# An antibody against a CpXC domain, side chain by side chain

The target, a CpXC domain-containing protein from Bacteroidia: MRKLLCPQCKVPTLYVKNAQGERRSVYVTDDYRVVPRNEGESLEGFDLDTVYCMGCSWSGSPRRLVLR

The starting antibody Fv: VH: QVQLVQSGAEVKKPGASVKVSCKASGYTFTDFWYHWVRQAPGQGLEWMGTIAVEIDIINYAQKFQGRVSMTRDTSTSTVYMELSSLRYEDTAVYYCARDIEDDDDDYPISSFGVLAYWGQGTLVTVSS VL: QSVLTQPASVSGSPGQSITISCTGTSSDVDDLDFVSWYQQHPGKAPKLMIYEVSKRPSGVSSRFSGSKSGNTASLTISGLQAEDEADYYCFSPLGDGILVFGGGTKLTVL

Backbone model:
């Protein structure tokens, strides 16, 4: 199973946000599933249609992420 | 073995510019991210910015935006940091650093933000 | 101004365990999943001790360990030795390619 990468800077370090602006660290698998980086954490209430990059200013749909 | 060798100490006047070099050896230069970090005498570490050589991505700390320029020369395996409009408070040791290598193809360690290898430091003194 | 707060100093006796904290003071550092820790002896470049909260690079003593709880990351040094006397820094991405060091902690071994 491979982690998808930011299309701009190619890092796998991503997060999502909820309506309160809280962040949750995630990775995205090559079947485009958004998965919490830490086991047991919930993504309930988080907007999974937009992921944010830690390594640059890119954000967008998980479907725009790339393979290495 | 990974080695980062920086240019020698510099003495500059206020208002001048300084350009510090960091030459990489022992690995494929373009595969990695490089950071510049400074430390004023008796003070803590301060991240200045990052250059991702292969993809030409550059991020600067907001404090230095407009005064710092980070560049690279792939033919000499060298990254550079230039700081302009120098002030007395820019007196510091300037370090280059490289991210840790990826040890898992399926779960790569981020090449961003894990400073595993450091240059020896370059003292820049701003004095009139 | 650092958004990562560390105590200015900590001290311990040889053989004891000590913990150095690193607390996020903004929403940009509330998860601290990518914290790394650096040891610096006087006059030397920093050395990576811990990355991704709890991972230890090759060549770093198992006496060094890392953890996090909420918006606080911790570096723990067990079996404290004289050579552990140094400055310690946490370091974290904030998003958008921006990174920050904590203010640093001077560890004194008495």
């Amino acid at each position: 199973m491979r982690k998808l990468l930011c299309p701009q800077c190619k890092v796998p370090t991503l997060y999502v946000k909820n309506a309160q602006g809280e962040r949750r660290s995630v990775y995205v698998t090559d079947d485009y599933r958004v998965v919490p980086r830490n086991e047991g954490e919930s993504l309930e209430g988080f907007d999974l249609d937009t992921v944010y990059c830690m390594g640059c200013s890119w954000s967008g749909s998980p479907r725009r992420l790339v393979l290495r | 073995q990974v080695q980062l060798v920086q240019s020698g100490a510099e003495v500059k006047k206020p208002g001048a510019s300084v350009k510090v070099s960091c030459k990489a050896s022992g690995y494929t230069f373009t595969d990695f991210w490089y950071h510049w970090v400074r430390q004023a005498p008796g003070q803590g570490l301060e991240w200045m910015g990052t250059i991702a050589v292969e993809i030409d991505i550059i991020n600067y700390a907001q404090k230095f935006q407009g005064r710092v320029s980070m560049t690279r020369d792939t033919s000499t395996s060298t990254v550079y940091m230039e700081l302009s409009s120098l002030r007395y408070e820019d007196t510091a040791v300037y370090y280059c650093a490289r991210d840790i290598e990826d040890d898992d193809d399926d779960y790569p360690i981020s090449s961003f933000g894990v400073l595993a290898y450091w240059g020896q430091g370059t003292l820049v003194t701003v004095s009139s | 101004q650092s958004v990562l707060t560390q105590p200015a100093s900590v001290s311990g006796s040889p053989g004891q365990s000590i913990t150095i904290s690193c607390t996020g003071t903004s929403s940009d550092v509330d998860d601290l999943d990518f914290v790394s820790w650096y040891q610096q002896h006087p006059g030397k470049a920093p050395k990576l001790m811990i990355y991704e909260v709890s991972k230890r690079p090759s060549g770093v003593s198992s006496r060094f360990s890392g953890s996090k709880s909420g918006n606080t990351a911790s570096l723990t040094i067990s079996g404290l030795q004289a050579e552990d006397e140094a400055d310690y820094y946490c370091f974290s991405p904030l998003g958008d390619g921006i990174l920050v060091f904590g203010g640093g902690t001077k560890l004194t071994v008495l």

Binder residues are marked HC (heavy chain) or LC (light chain) and numbered sequentially along each chain; unmarked residues are the target's. At the outset, the HC loops cover Cys9, Val11 and Gly55, the LC loops reach the strand residues Arg23 and Ser25, and both chains meet Met54. Every structure and binding outcome here is a computational estimate, not a measurement.

## The Cys9 patch and the facing LC loops

What happens when the first trial changes HC tryptophan 33 to tyrosine and LC leucine 94 to phenylalanine? Predicted affinity falls. HC Tyr33, in CDR-H1, still lies against Cys9 and Val11 and adds a hydrogen bond to the Cys9 backbone. LC Phe94, in CDR-L3, keeps its backbone bond to Arg23. These contacts do not explain the decline.

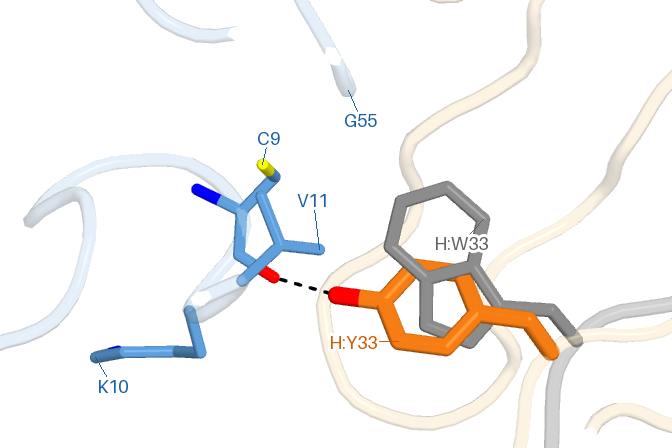
HC tryptophan 33 (gray) to tyrosine (orange), with target Cys9, Val11 and Gly55 in blue. Dashes in these pictures mark polar contacts in a single prediction; the text goes by what most predictions agree on, which may be fewer bonds.

How do LC aspartate 33 to lysine and LC aspartate 96 to tryptophan fare? The design is predicted to bind far more weakly. In CDR-L1, LC Lys33 gives up hydrogen bonds to Ser25 and Asn38 and brings positive charge near Arg24, a likely repulsion. In CDR-L3, LC Trp96 loses a backbone bond to Cys53.

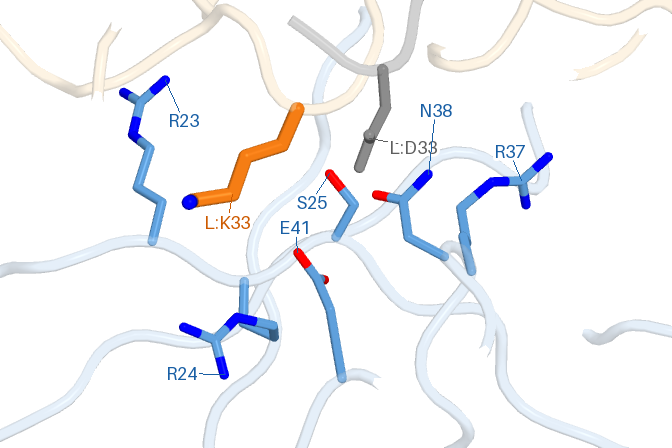
LC aspartate 33 to lysine, near Arg24, Ser25 and Asn38.

What about HC tryptophan 33 to lysine with LC leucine 94 to valine? Predicted binding is reduced. LC Val94 retains the backbone bond to Arg23, but HC Lys33 only grazes Cys9 and Val11. A flexible, charged chain probably covers this nonpolar patch less well than a broad ring.

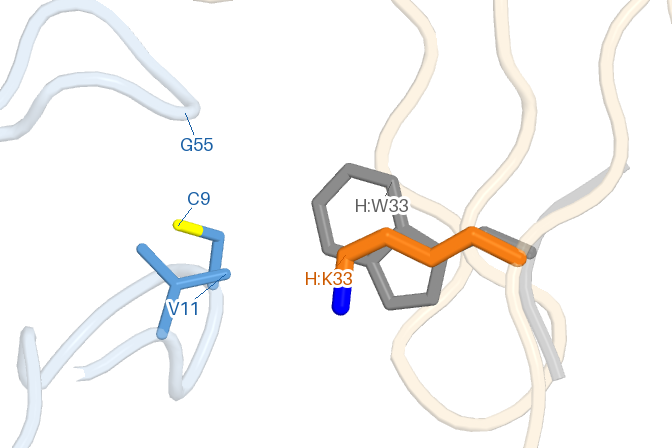
HC tryptophan 33 to lysine, near Cys9 and Val11.

What follows from HC isoleucine 55 to valine and LC aspartate 31 to asparagine? Predicted affinity rises, and this design becomes the current lead. The shorter HC Val55, in CDR-H2, contacts Lys10 as well as Cys9, while LC Asn31, in CDR-L1, keeps the Ser25 hydrogen bond without the charge. Either replacement could be responsible.

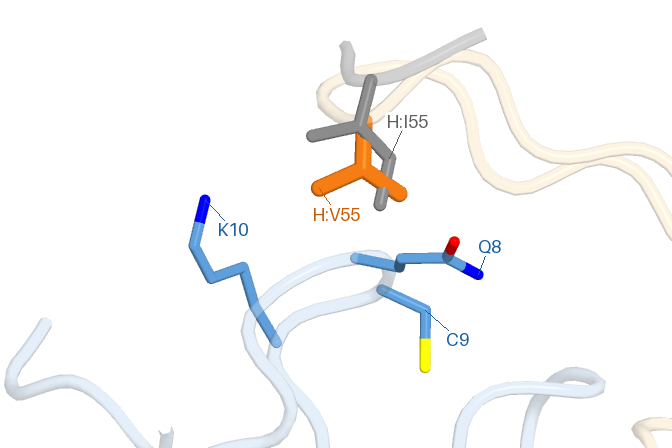
HC isoleucine 55 to valine, beside Cys9 and Lys10.

## The heavy-chain loops and the Met54 surface

How does the current lead respond to HC isoleucine 109 to tryptophan and LC aspartate 96 to asparagine? Predicted binding is essentially unchanged, so neither is kept. The larger ring in CDR-H3 merely brushes Val11 and Pro12. LC Asn96 preserves the Cys53 backbone bond and Ser57 contact, suggesting that neither needs a charge.

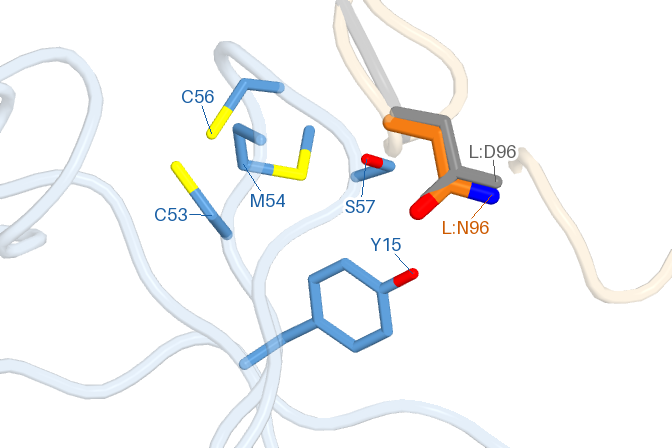
LC aspartate 96 to asparagine, near Cys53 and Ser57.

What if a trial returns HC valine 55 to isoleucine and changes HC isoleucine 58 to glutamate? Predicted affinity decreases. HC Ile55 keeps Cys9 but loses Lys10, and HC position 58 has no lasting target contact in either form. This is consistent with a preference for valine, although the added charge could act indirectly.

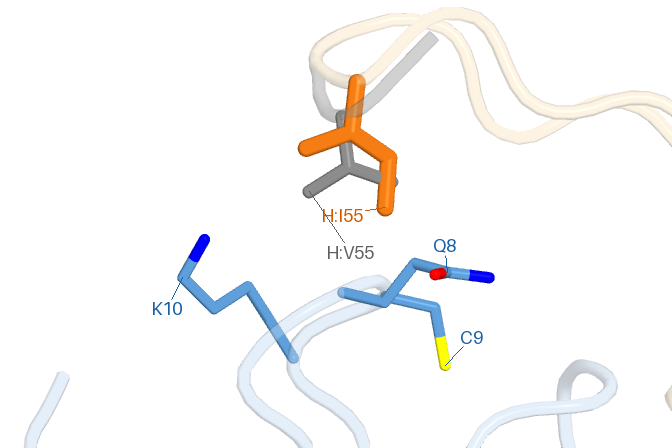
HC valine 55 to isoleucine, beside Cys9 and Lys10.

What comes of pairing HC tryptophan 33 to tyrosine with LC phenylalanine 34 to tyrosine? The pair is predicted to bind more weakly. HC Tyr33 bonds to the Cys9 backbone but lacks the tryptophan's contact with Gly55 in the current lead. LC Tyr34, in CDR-L1, adds Ser25 to Thr13, Arg37 and Met54, so extra contacts evidently guarantee nothing.

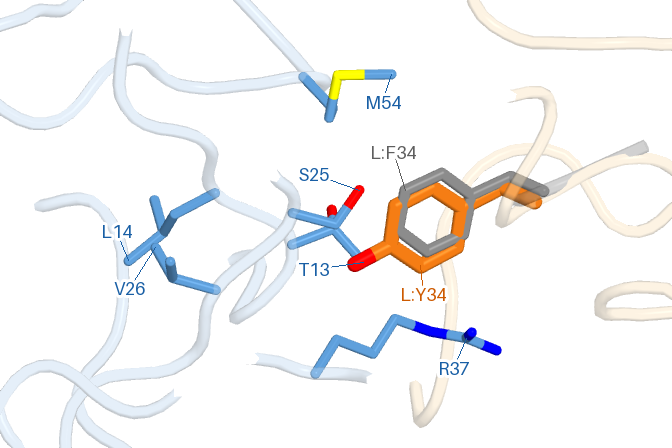
LC phenylalanine 34 to tyrosine, among Thr13, Ser25, Arg37 and Met54.

How do HC isoleucine 109 to glutamate and LC glycine 95 to leucine turn out? Predicted affinity falls. HC Glu109 forms a salt bridge with Lys3, but LC Leu95 loses the glycine's light contacts with Tyr15, Cys53 and Met54, and LC Asp96 no longer bonds to Cys53. The added bulk may distort CDR-L3.

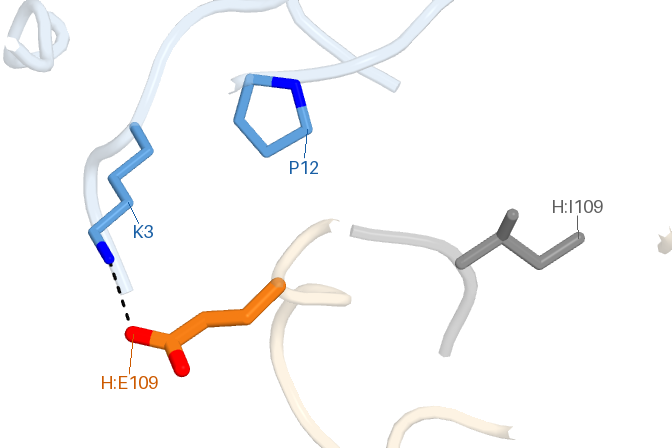
HC isoleucine 109 to glutamate, near Lys3 and Pro12, with the old binder overlaid on the new pose.

What of LC phenylalanine 34 to tyrosine, this time with LC glycine 97 to phenylalanine? Predicted binding is reduced. LC Tyr34 gains a hydrogen bond to the Leu14 backbone. LC Phe97 rests on Gly55, Cys56 and Ser57 but forfeits glycine's backbone bond to Met54, and HC Asn59 releases Gly55. A side chain here may prevent close backbone pairing.

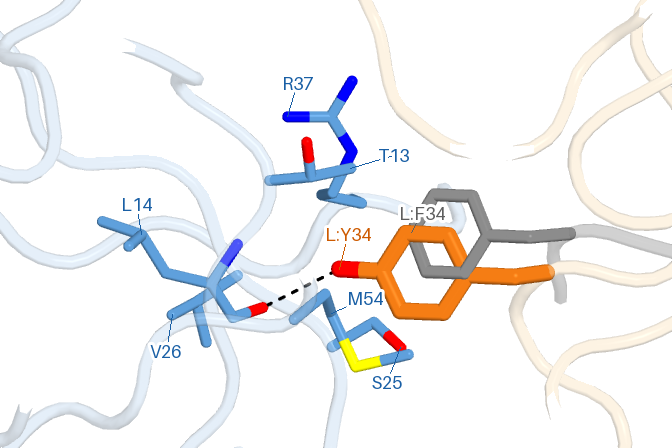
LC phenylalanine 34 to tyrosine, with Thr13, Leu14 and Met54.

Where does HC valine 55 to isoleucine lead alongside LC valine 53 to glycine? Predicted affinity drops sharply. HC Ile55 again loses Lys10, while LC position 53, in CDR-L2, makes no stable target contact before or after. The contacts cannot account for so large a fall; glycine might loosen the antibody's own structure.

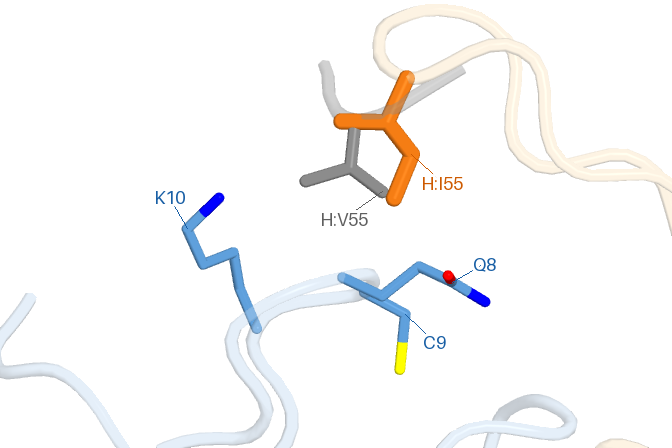
HC valine 55 to isoleucine, near Gln8, Cys9 and Lys10.

What do HC phenylalanine 32 to tyrosine and HC isoleucine 109 to leucine do? Predicted binding stays about level, and the current lead stands. Neither ring at HC position 32 engages the target steadily, and HC Leu109 trades a faint touch on Pro12 for one on Thr13. Both conservative replacements seem peripheral in this pose.

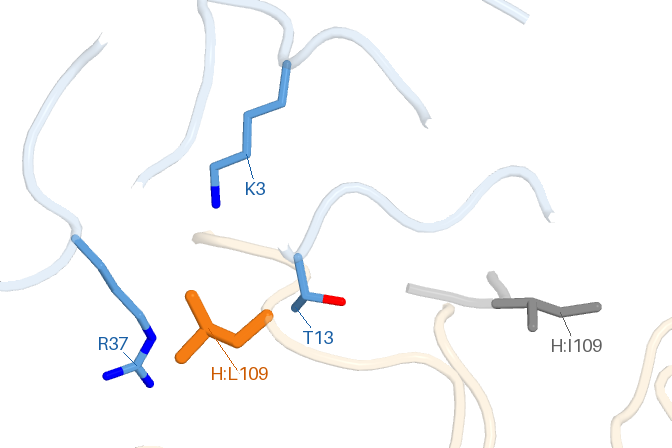
HC isoleucine 109 to leucine, near Lys3, Thr13 and Arg37, with the old binder overlaid on the new pose.

## CDR-L1 and its surroundings

What happens with LC aspartate 28 to glutamate and LC phenylalanine 34 to leucine? The design is predicted to bind more tightly and becomes the current lead. LC Glu28 lies against Arg23 in place of the earlier salt bridge. LC Leu34 keeps Thr13 and Met54, gains Ser25 and leaves Arg37.

Elsewhere, HC Asp102 pairs with Lys3 and HC Asp31 with Arg68, while the Lys10 contact and Cys53 backbone bond disappear. The smaller leucine may let the domain settle differently, but neither replacement is tested alone.

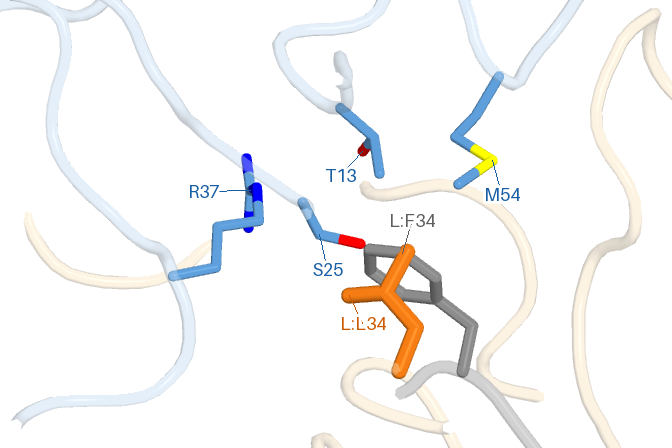
LC phenylalanine 34 to leucine, among Thr13, Ser25, Arg37 and Met54.

What if the next trial takes LC glutamate 28 to aspartate and LC glycine 97 to glutamate? Predicted affinity decreases greatly. Neither new residue holds a target contact, so the Arg23 packing and Met54 backbone bond both vanish, as does the bond from LC Leu94 to Arg23. Once more, a side chain at LC position 97 may obstruct backbone pairing.

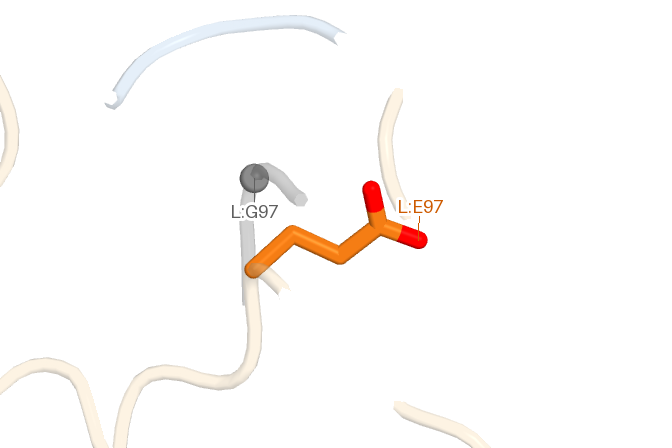
LC glycine 97 to glutamate, with the old binder overlaid on the new pose and no target residue close enough to draw.

How do HC serine 110 to alanine and LC leucine 34 to arginine perform? Predicted binding is reduced. HC position 110 only skims Pro12 either way. LC Arg34 loses Met54 and places its charge near Arg37, making it the likelier cause.

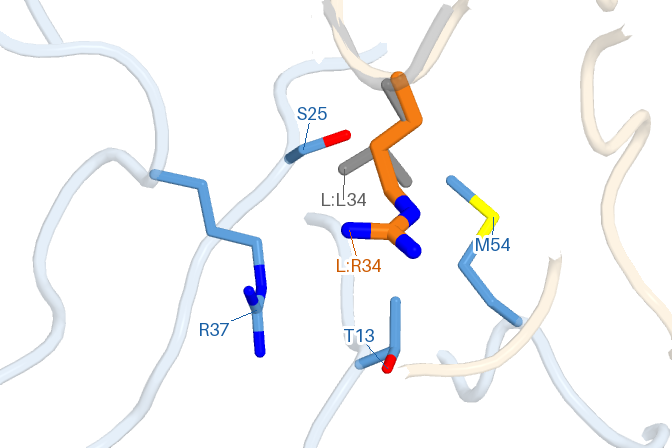
LC leucine 34 to arginine, near Arg37 and Met54.

And LC leucine 34 to phenylalanine with LC proline 93 to alanine? This design is predicted to bind much more weakly. LC Phe34 keeps Thr13 and Met54 but loses Ser25, and LC Ala93 scarcely reaches Met54, where proline sat snugly. Proline's ring may both supply nonpolar surface and brace CDR-L3.

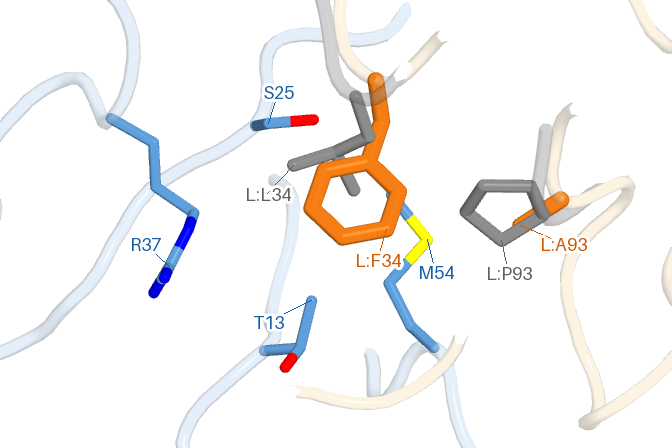
LC leucine 34 to phenylalanine and proline 93 to alanine, with Thr13, Ser25 and Met54.

What results from HC tryptophan 33 to tyrosine with LC asparagine 31 to glycine? Predicted affinity falls. HC Tyr33 bonds to the Cys9 backbone but packs only against Val11, losing the packing on Cys9 and Gly55. LC Gly31 gives up the Arg24 contact and Glu41 hydrogen bond that asparagine makes in the current lead.

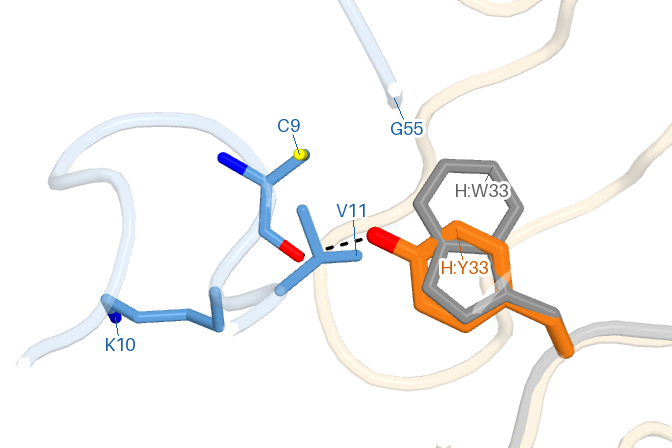
HC tryptophan 33 to tyrosine, near Cys9, Val11 and Gly55.

How does HC tryptophan 33 to tyrosine fare beside LC leucine 94 to alanine? Predicted affinity decreases. LC Ala94 retains the backbone bond to Arg23, while HC Tyr33 shows the same narrowed footprint. Its repeated setbacks with different partners suggest that a hydroxyl does not make up for the broader ring.

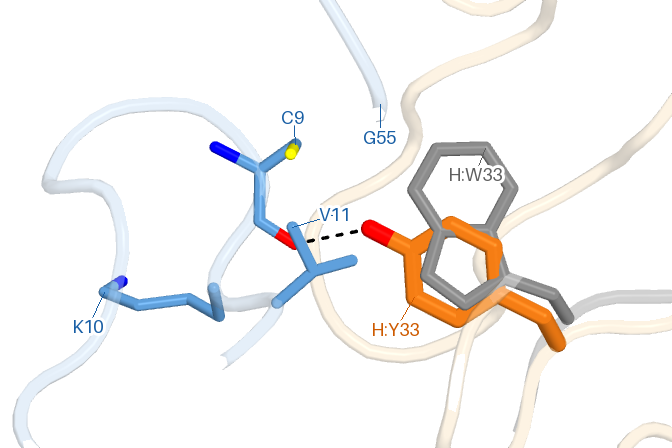
HC tryptophan 33 to tyrosine, with Cys9, Lys10 and Val11.

What do HC aspartate 102 to asparagine and LC asparagine 31 to glycine bring? Predicted binding is reduced. HC Asp102, in CDR-H3, forms salt bridges with Lys3 and Arg37 and touches Pro12; the neutral asparagine keeps none of this, suggesting that charge holds it there. LC Gly31 again loses Arg24 and Glu41, so both may contribute.

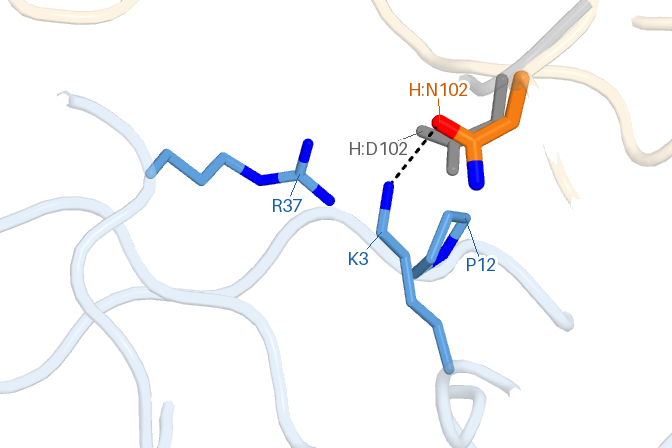
HC aspartate 102 to asparagine, near Lys3, Pro12 and Arg37.

## The whole interface

The best design overall carries HC Val55 and LC Glu28, Asn31 and Leu34. Its modelled interface is confident, and it is predicted to bind far more tightly than the starting antibody.

Its sequence: VH: QVQLVQSGAEVKKPGASVKVSCKASGYTFTDFWYHWVRQAPGQGLEWMGTIAVEVDIINYAQKFQGRVSMTRDTSTSTVYMELSSLRYEDTAVYYCARDIEDDDDDYPISSFGVLAYWGQGTLVTVSS VL: QSVLTQPASVSGSPGQSITISCTGTSSEVDNLDLVSWYQQHPGKAPKLMIYEVSKRPSGVSSRFSGSKSGNTASLTISGLQAEDEADYYCFSPLGDGILVFGGGTKLTVL

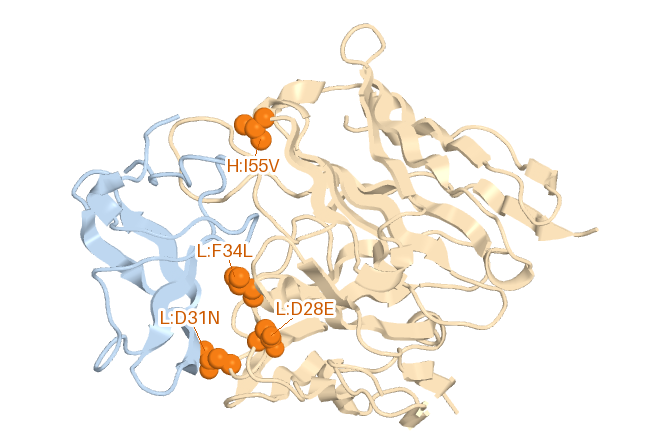
The final complex, with the target pale blue, the binder pale orange and the changed side chains as orange spheres.

Although every trial pairs two replacements, a pattern emerges. The predictions favor a nonpolar core: a broad tryptophan at HC 33 over Cys9, Val11 and Gly55, a compact valine at HC 55, and LC Leu34 and Pro93 around Met54, joined by the untested HC Phe112. Glycines at LC 95 and 97 appear to let CDR-L3 approach closely, with LC Gly97 bonding to the Met54 backbone.

Around that core, they favor an acid at HC 102 for Lys3 and Arg37, glutamate at LC 28 along Arg23, a neutral amide at LC 31 near Glu41, and aspartate at LC 33 for Ser25. They disfavor positive charge at LC 33 or 34, tyrosine or lysine at HC 33, bulk in place of the CDR-L3 glycines, and trimming LC 31, 53 or 93 to glycine or alanine.